Biochemist: The target is LygB from Enterobacteriaceae: MKNVPESVIAELRQLSGKTRTLCIENNMPCVVSYARDCDDESVSRTLVAYTDSETGAYDRSITAAIMLLKMNEAPPENFISLLKLMECKELVTNAFCSMKNESLH

The starting design is an 87-residue minibinder: NEIQAEIAEVQSQIAFAQRKLQNKEQKLQEQIEKEAEEPDESPEERKKRKKRIRRKISNIQNDIDAYQMWLSIAQELLKALQAKLAQ

Here is the predicted structure of the unmutated complex.
Amino acid sequence: MKNVPESVIAELRQLSGKTRTLCIENNMPCVVSYARDCDDESVSRTLVAYTDSETGAYDRSITAAIMLLKMNEAPPENFISLLKLMECKELVTNAFCSMKNESLH
Amino acid sequence: NEIQAEIAEVQSQIAFAQRKLQNKEQKLQEQIEKEAEEPDESPEERKKRKKRIRRKISNIQNDIDAYQMWLSIAQELLKALQAKLAQ
């Protein structure tokens, strides 16, 4: 059992919230996560994240991490297949650029 | 060819993500209905029950978010591969 005081959790929320705000302001994708309380079947996990494909605040590895951290089950076996397809960064990036860059000058 | 094999794989990924979303949305609705119930219970039991249910709802919503990201990625990959094939 992890015995973490609520004041520590409150500080962590403040720090991670400020981190997310700075990342949004600078168009930077991010993920921050911490866990506590592993004495039962559940894990108490905090996740603070930012990604926005429309502004270009996107990173393949950070996106994969966000997906994994949000899942409350073992990742399906075809998750690795999806990650391999995402490593074809030319395909994903070009699709984004082709579809999102039509209005660029 | 290789592009057609990748298209088939991405279509399988789309179908998978859609099925997961459907399942998770059904489970979410079930928990919402459970939260609205008013069984015979003490105030302390009600507080514990609703806290447990709200945690399950949050977890299911996070799963939905993850599979929505999955679906969005797979759909963009499909569009890119189909455009390449049409060249």
């Amino acid at each position: 059992m992890k015995n973490v005081p609520e004041s520590v959790i409150a500080e962590l929320r403040q720090l991670s919230g400020k981190t997310r705000t700075l990342c949004i302001e600078n168009n930077m994708p991010c993920v921050v996560s911490y866990a506590r309380d592993c004495d039962d079947e559940s894990v108490s996990r905090t996740l603070v994240a930012y990604t926005d494909s429309e502004t270009g605040a996107y990173d393949r590895s950070i996106t994969a991490a966000i997906m994994l951290l949000k899942m409350n089950e073992a990742p399906p076996e075809n998750f690795i297949s999806l990650l391999k397809l995402m490593e074809c960064k030319e395909l994903v990036t070009n699709a984004f650029c082709s579809m999102k860059n039509e209005s660029l000058h | 060819n290789e592009i057609q094999a990748e298209i088939a794989e991405v279509q399988s990924q789309i179908a998978f993500a859609q099925r997961k979303l459907q399942n998770k949305e059904q489970k979410l609705q079930e928990q919402i209905e459970k939260e609205a119930e008013e069984p015979d219970e003490s105030p302390e039991e009600r507080k514990k029950r609703k806290k447990r249910i709200r945690r399950k709802i949050s977890n299911i919503q996070n799963d939905i978010d993850a599979y929505q990201m999955w679906l969005s990625i797979a759909q963009e990959l499909l569009k890119a591969l189909q455009a390449k094939l049409a060249q």

How does it sit?

Structural biologist: Two binder helices lie against a largely helical surface. On the second, Ala66, Tyr67, Met69 and Trp70 cover a nonpolar patch around the target's Met67, Met71 and Pro76. The first contributes Val10, Gln13 and Phe16. Polar binder residues meet the target's Lys70 and its loop residues Asn72 and Glu73. All the structures and effects we discuss are computed, and none has been checked by experiment.

Biochemist: What does Trp70Met do, on the binder's second helix?

Structural biologist: It is predicted to bind much more weakly. The tryptophan spans the target's Met67, Met71, Pro76, Asn78, Phe79 and Leu82, while methionine keeps only Met71, Pro76 and Phe79. The binder shifts, and its Asp65 loses a salt bridge to target Lys70. A thin, flexible chain probably cannot replace the broad ring.

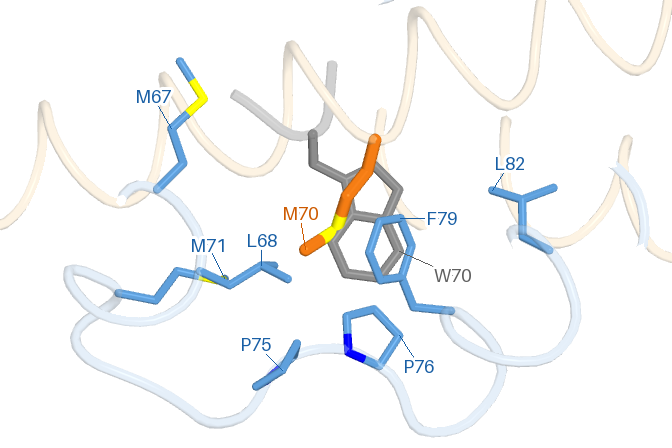
Trp70Met near target Met71, Pro76 and Phe79, with the old side chain gray, the new one orange and target residues blue. Dashes in these pictures mark polar contacts in a single prediction; the description keeps to bonds found in a majority of the models.

Biochemist: And Asn59Thr, earlier in that helix?

Structural biologist: The calculation strongly disfavors it. Asn59 rests against target Asn72 and hydrogen-bonds to it through its own backbone. With threonine, the binder has no reliable placement. Branching near the backbone may disturb this helix, though that is only an inference.

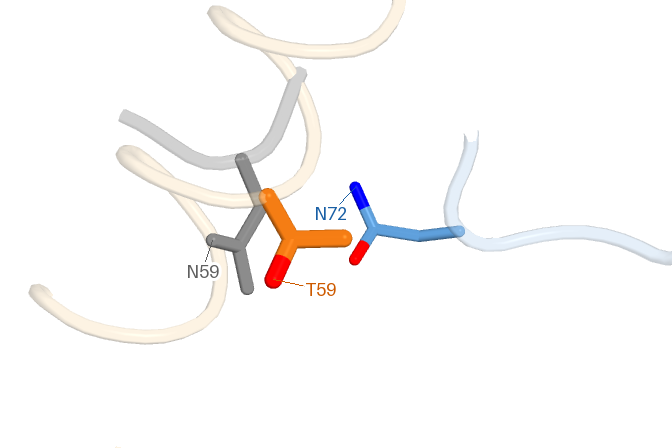
Asn59Thr beside target Asn72.

Biochemist: What about Asp63Tyr, a turn along?

Structural biologist: Predicted binding is weaker. The aspartate hydrogen-bonds to the backbone of target Asn72 but sits near the like-charged Glu73. Tyrosine instead bonds to that glutamate and the Met71 backbone. However, binder Lys20 and Lys24 lose their salt bridges to Glu73, and Asn59 loses its backbone bond. The ring may displace more than it contributes.

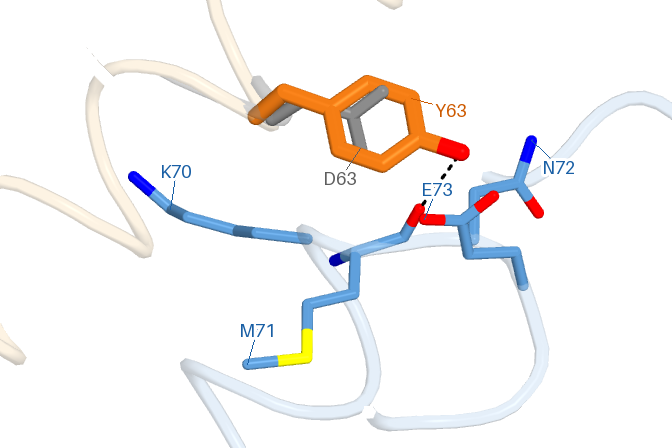
Asp63Tyr near target Met71, Asn72 and Glu73.

Biochemist: How does the double mutant Gln13Asn/Ala80Leu fare?

Structural biologist: It is computed to be very unfavorable, with no dependable binding arrangement. Gln13, on the first helix, hydrogen-bonds to the backbone of target Asn78 and touches Leu82. Ala80, on the second, only grazes target Leu91. Asparagine may fall short or leucine may crowd, but their effects cannot be separated.

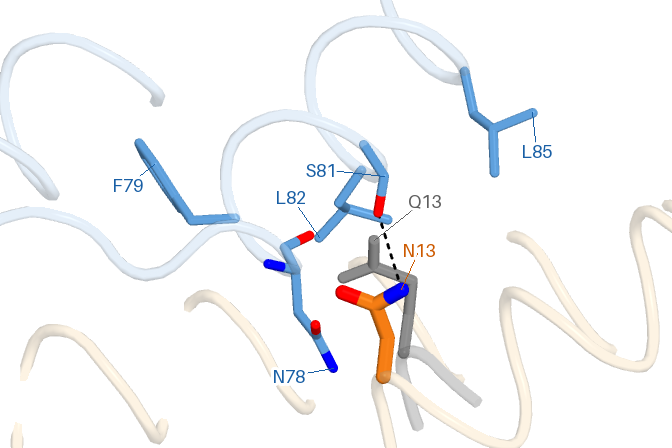
Gln13Asn near target Asn78 and Leu82.

Biochemist: What happens with Asp65Gln?

Structural biologist: Predicted binding is far weaker. On the second helix, Asp65 forms a salt bridge with target Lys70. Glutamine still touches the lysine and hydrogen-bonds to it, so the missing negative charge is the likely cause.

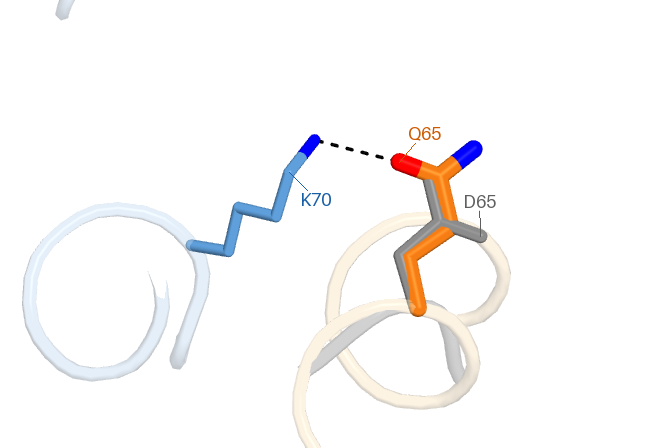
Asp65Gln beside target Lys70.

Biochemist: And Met69Asn, in the same helix?

Structural biologist: That swap is predicted to be very harmful. Methionine lies against the target's Ile66 and Met67, and with asparagine the complex becomes uncertain. A short polar amide is presumably a poor match for those oily side chains.

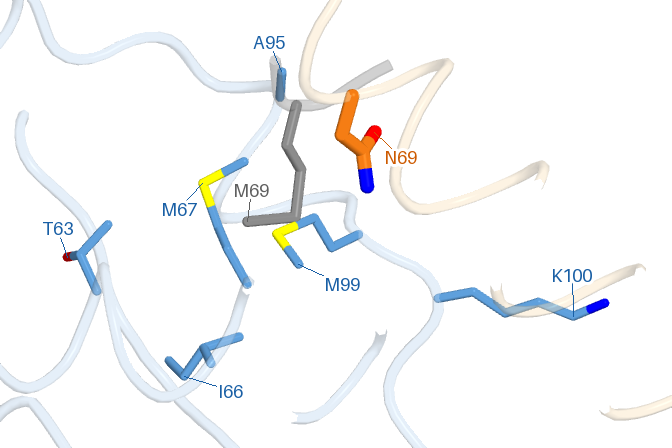
Met69Asn near target Ile66 and Met67.

Biochemist: On the first helix, what does Phe16Tyr do?

Structural biologist: The calculation disfavors it. Either ring rests on target Pro76 and Asn78, but in the mutant, binder Tyr67 loses touch with Pro76, and Trp70 with target Met67. The added hydroxyl may nudge the neighboring packing out of place.

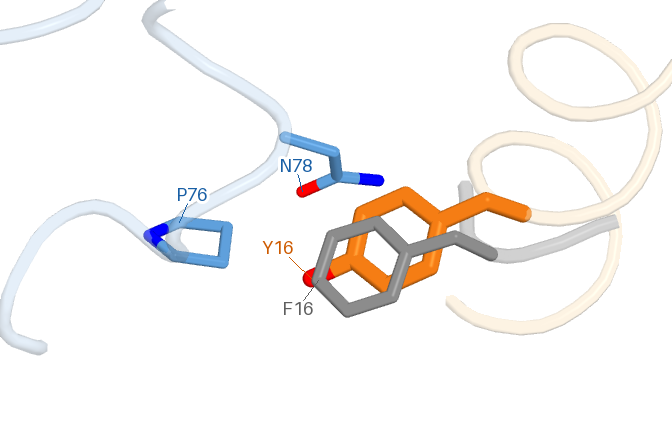
Phe16Tyr beside target Pro76 and Asn78.

Biochemist: And Phe16Ala?

Structural biologist: This mutant is predicted to bind far more weakly and finds no convincing position. A methyl group probably cannot cover the target's Pro76 and Asn78 as the ring does. Aromatic rings often stack well against proline.

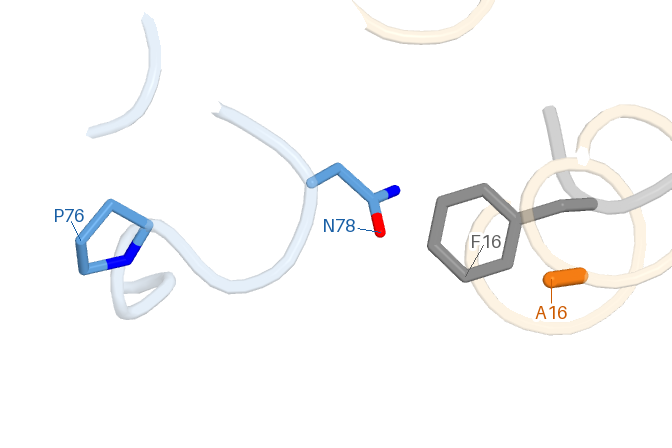
Phe16Ala beside target Pro76 and Asn78.

Biochemist: What about Phe16Ser/Asp63Trp?

Structural biologist: The pair is strongly disfavored by the calculation, and its placement is unresolved. Serine removes the ring over target Pro76, while tryptophan puts bulk where aspartate bonds to the target's Asn72 backbone. Either could hurt, judging from the earlier swaps at these positions.

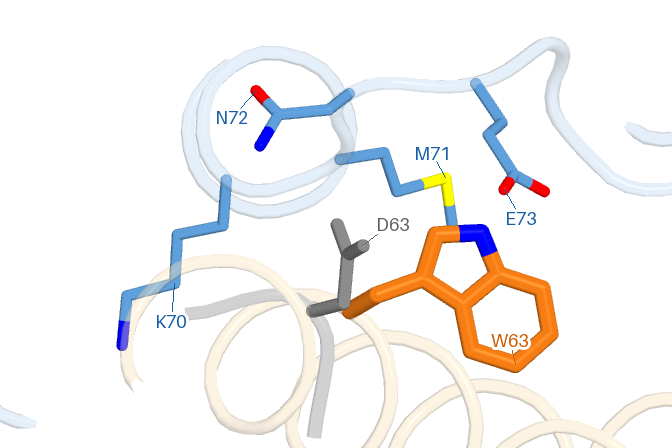
Asp63Trp near target Met71, Asn72 and Glu73.

Biochemist: How about Lys20Met/Asn62Arg, one on each helix?

Structural biologist: Together they are predicted to be harmless, with no clear gain. Methionine gives up Lys20's salt bridge to target Glu73 and finds no lasting partner. Arginine keeps Asn62's contact with target Lys70 and hydrogen-bonds to the backbones of Arg45 and Leu69, though it approaches Arg45's positive charge. Gains and losses may cancel, and the starting design remains the running best.

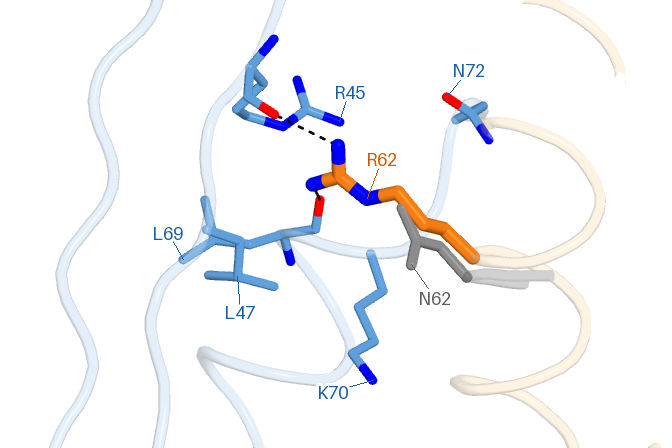
Asn62Arg near target Arg45, Leu69 and Lys70.

Biochemist: And Lys20Tyr alone?

Structural biologist: Predicted binding is much weaker, with no trustworthy arrangement. Tyrosine cannot form the salt bridge to target Glu73, but the methionine mutant lacks it too and holds up. The rigid ring may be the problem, or Arg62 may compensate in that mutant.

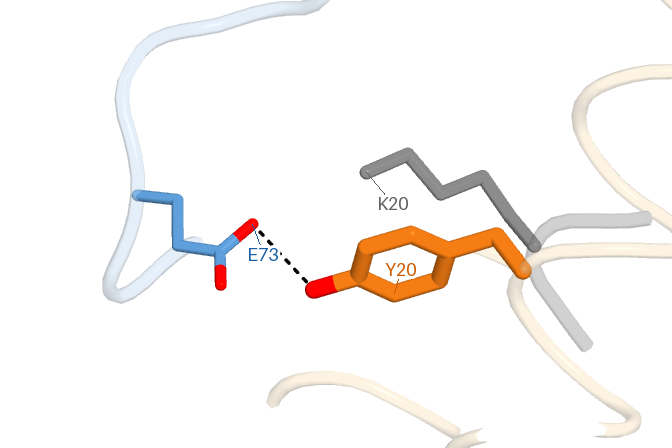
Lys20Tyr near target Glu73.

Biochemist: What does Trp70Gln give?

Structural biologist: It is computed to be highly unfavorable, leaving the binder without a settled position. Glutamine is smaller and more polar than the ring that covers target Met71, Phe79 and Leu82. Like methionine, it suggests that this site needs a large nonpolar surface.

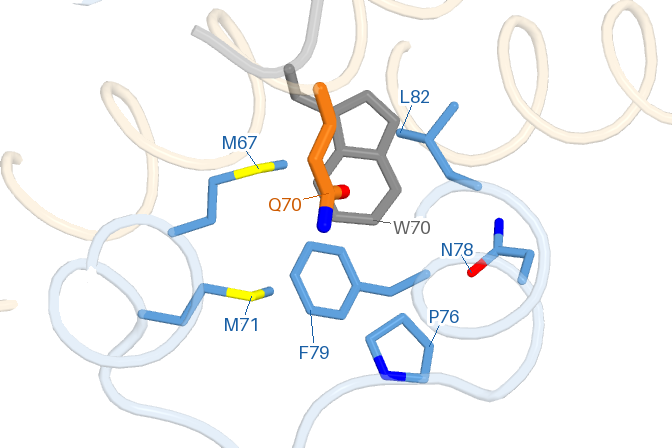
Trp70Gln near target Met71, Phe79 and Leu82.

Biochemist: What about Lys84Leu, near the end of the second helix?

Structural biologist: This mutant is predicted to bind more tightly and becomes the running best. Lysine lies against target Leu91, whereas leucine just brushes Val92 and Met99. Elsewhere, binder Glu9 and Gln13 gain contact with target Leu85, and binder Glu76 forms a salt bridge with Lys89. Leucine's own contacts explain little, so the benefit may come from the helices settling differently.

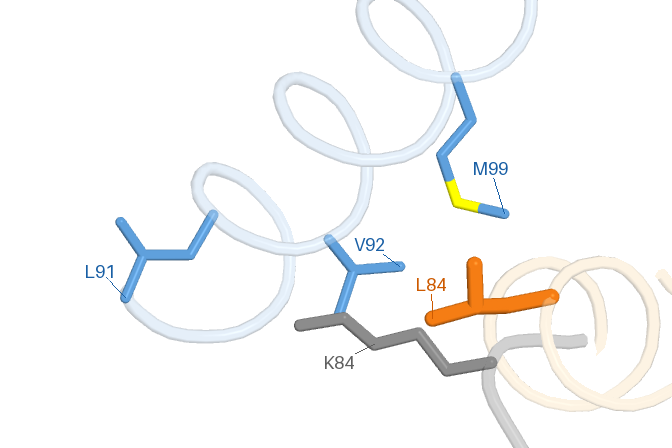
Lys84Leu near target Leu91, Val92 and Met99.

Biochemist: With Leu84 kept, what does Asp63Gln do?

Structural biologist: The calculation favors it, so it joins the running best. Glutamine trades the bond to the target's Asn72 backbone for one to the Met71 backbone, leans on Met71 and removes the repulsion with Glu73. Binder Asn59 bonds differently to Asn72, Ala66 gains contact with target Lys70, and Lys20 loses its salt bridge. Tyrosine is neutral too, so charge is not the whole story. The slimmer glutamine may fit better, as it preserves binder Lys24's bridge.

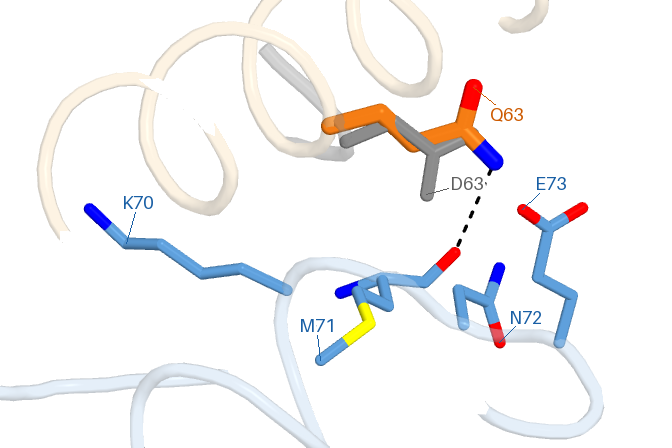
Asp63Gln near target Met71, Asn72 and Glu73.

Biochemist: And adding Ile73Glu/Leu77Ile on the second helix?

Structural biologist: Predicted binding is stronger, and both swaps enter the running best. Binder Ile73 touches target Met86. Glutamate keeps that contact, reaches Thr63 and hydrogen-bonds to Tyr58. Ile77 retains leucine's contacts with target Leu85 and Lys89 and adds Met86. The wider coverage apparently outweighs losing binder Glu76's salt bridge and Trp70's contact with target Met67, though neither swap can be credited alone.

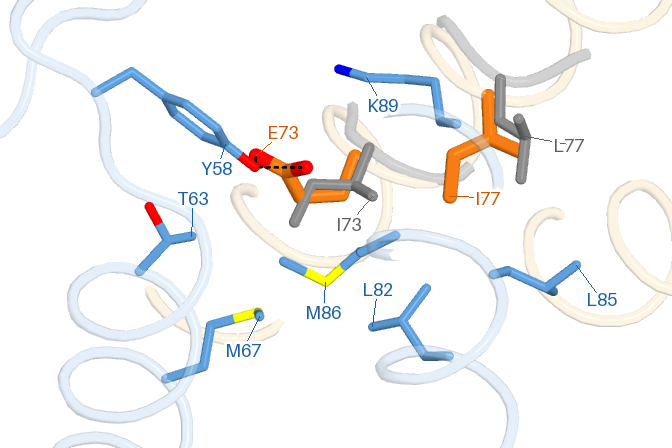
Ile73Glu/Leu77Ile near target Tyr58, Thr63, Leu85, Met86 and Lys89.

Biochemist: What about Glu9Lys, on the first helix?

Structural biologist: Predicted binding is essentially unchanged, so Glu9 stays. The glutamate now only skims target Ser81 and Leu85, and lysine skims just Leu85. Binder Gln87 gains a contact with target Phe96, to no clear effect. Charge seems to matter little at this edge.

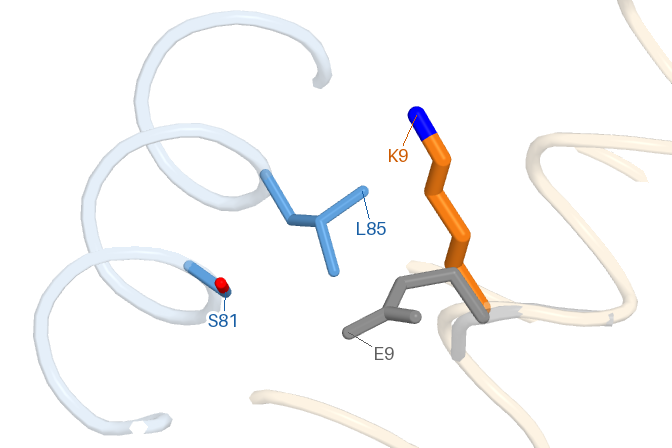
Glu9Lys near target Ser81 and Leu85.

Biochemist: And Gln63Glu/Glu73Asn in the binder?

Structural biologist: That combination is predicted to be very harmful. Glu63 leaves target Met71 for Asn72 and restores a negative charge near that acidic loop. Asn73 still hydrogen-bonds to target Tyr58 but loses the packing against Tyr58, Thr63 and Met86. Either change could be responsible.

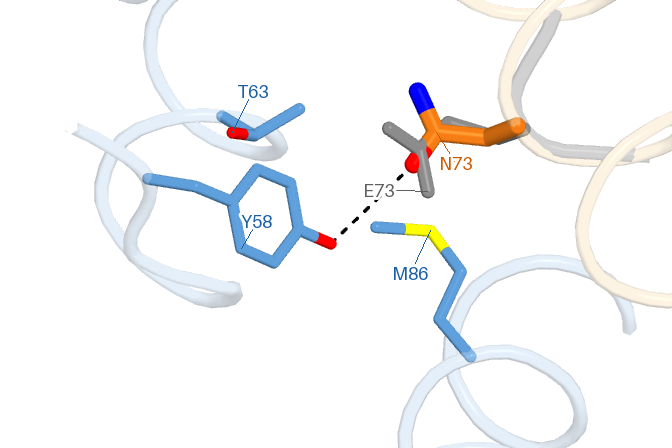
Binder swap Glu73Asn near target Tyr58, Thr63 and Met86.

Biochemist: Which design comes out best overall?

Structural biologist: The one carrying Asp63Gln/Ile73Glu/Leu77Ile/Lys84Leu. It is predicted to bind much more tightly than the start, with a confidently modelled interface.

Its sequence is: NEIQAEIAEVQSQIAFAQRKLQNKEQKLQEQIEKEAEEPDESPEERKKRKKRIRRKISNIQNQIDAYQMWLSEAQEILKALQALLAQ

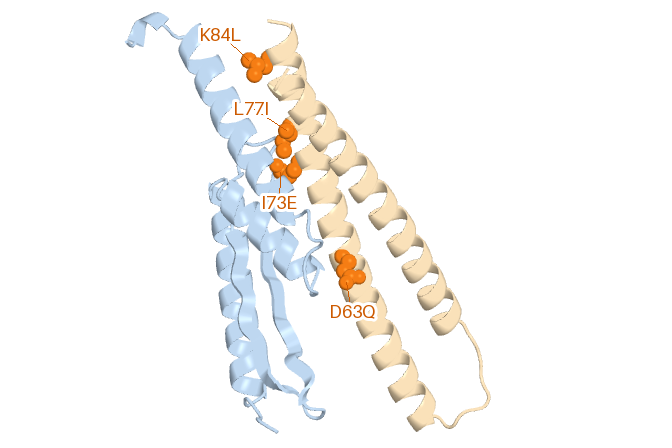
The final complex, with the target pale blue, the binder pale orange and side chains that differ from the start as orange spheres.

Biochemist: So what does this target want from a binder?

Structural biologist: The predictions favor a nonpolar center. Binder Trp70 covers the target's Met71, Phe79 and Leu82, Phe16 lies over Pro76, and Met69 meets Ile66 and Met67. Around that center, they favor an acid at binder position 65 for target Lys70, asparagine at 59 for Asn72, and a slender, neutral glutamine at 63 for the Met71 backbone. Farther along, binder Glu73 and Ile77 are favored as a pair, covering target Tyr58, Met86 and Leu85, as is leucine at 84, near Val92. Binder position 9 appears tolerant.

The predictions argue against smaller or more polar side chains at binder positions 16, 69 and 70, and against neutralizing Asp65. They also disfavor threonine at 59 and tyrosine at 16, 20 or 63.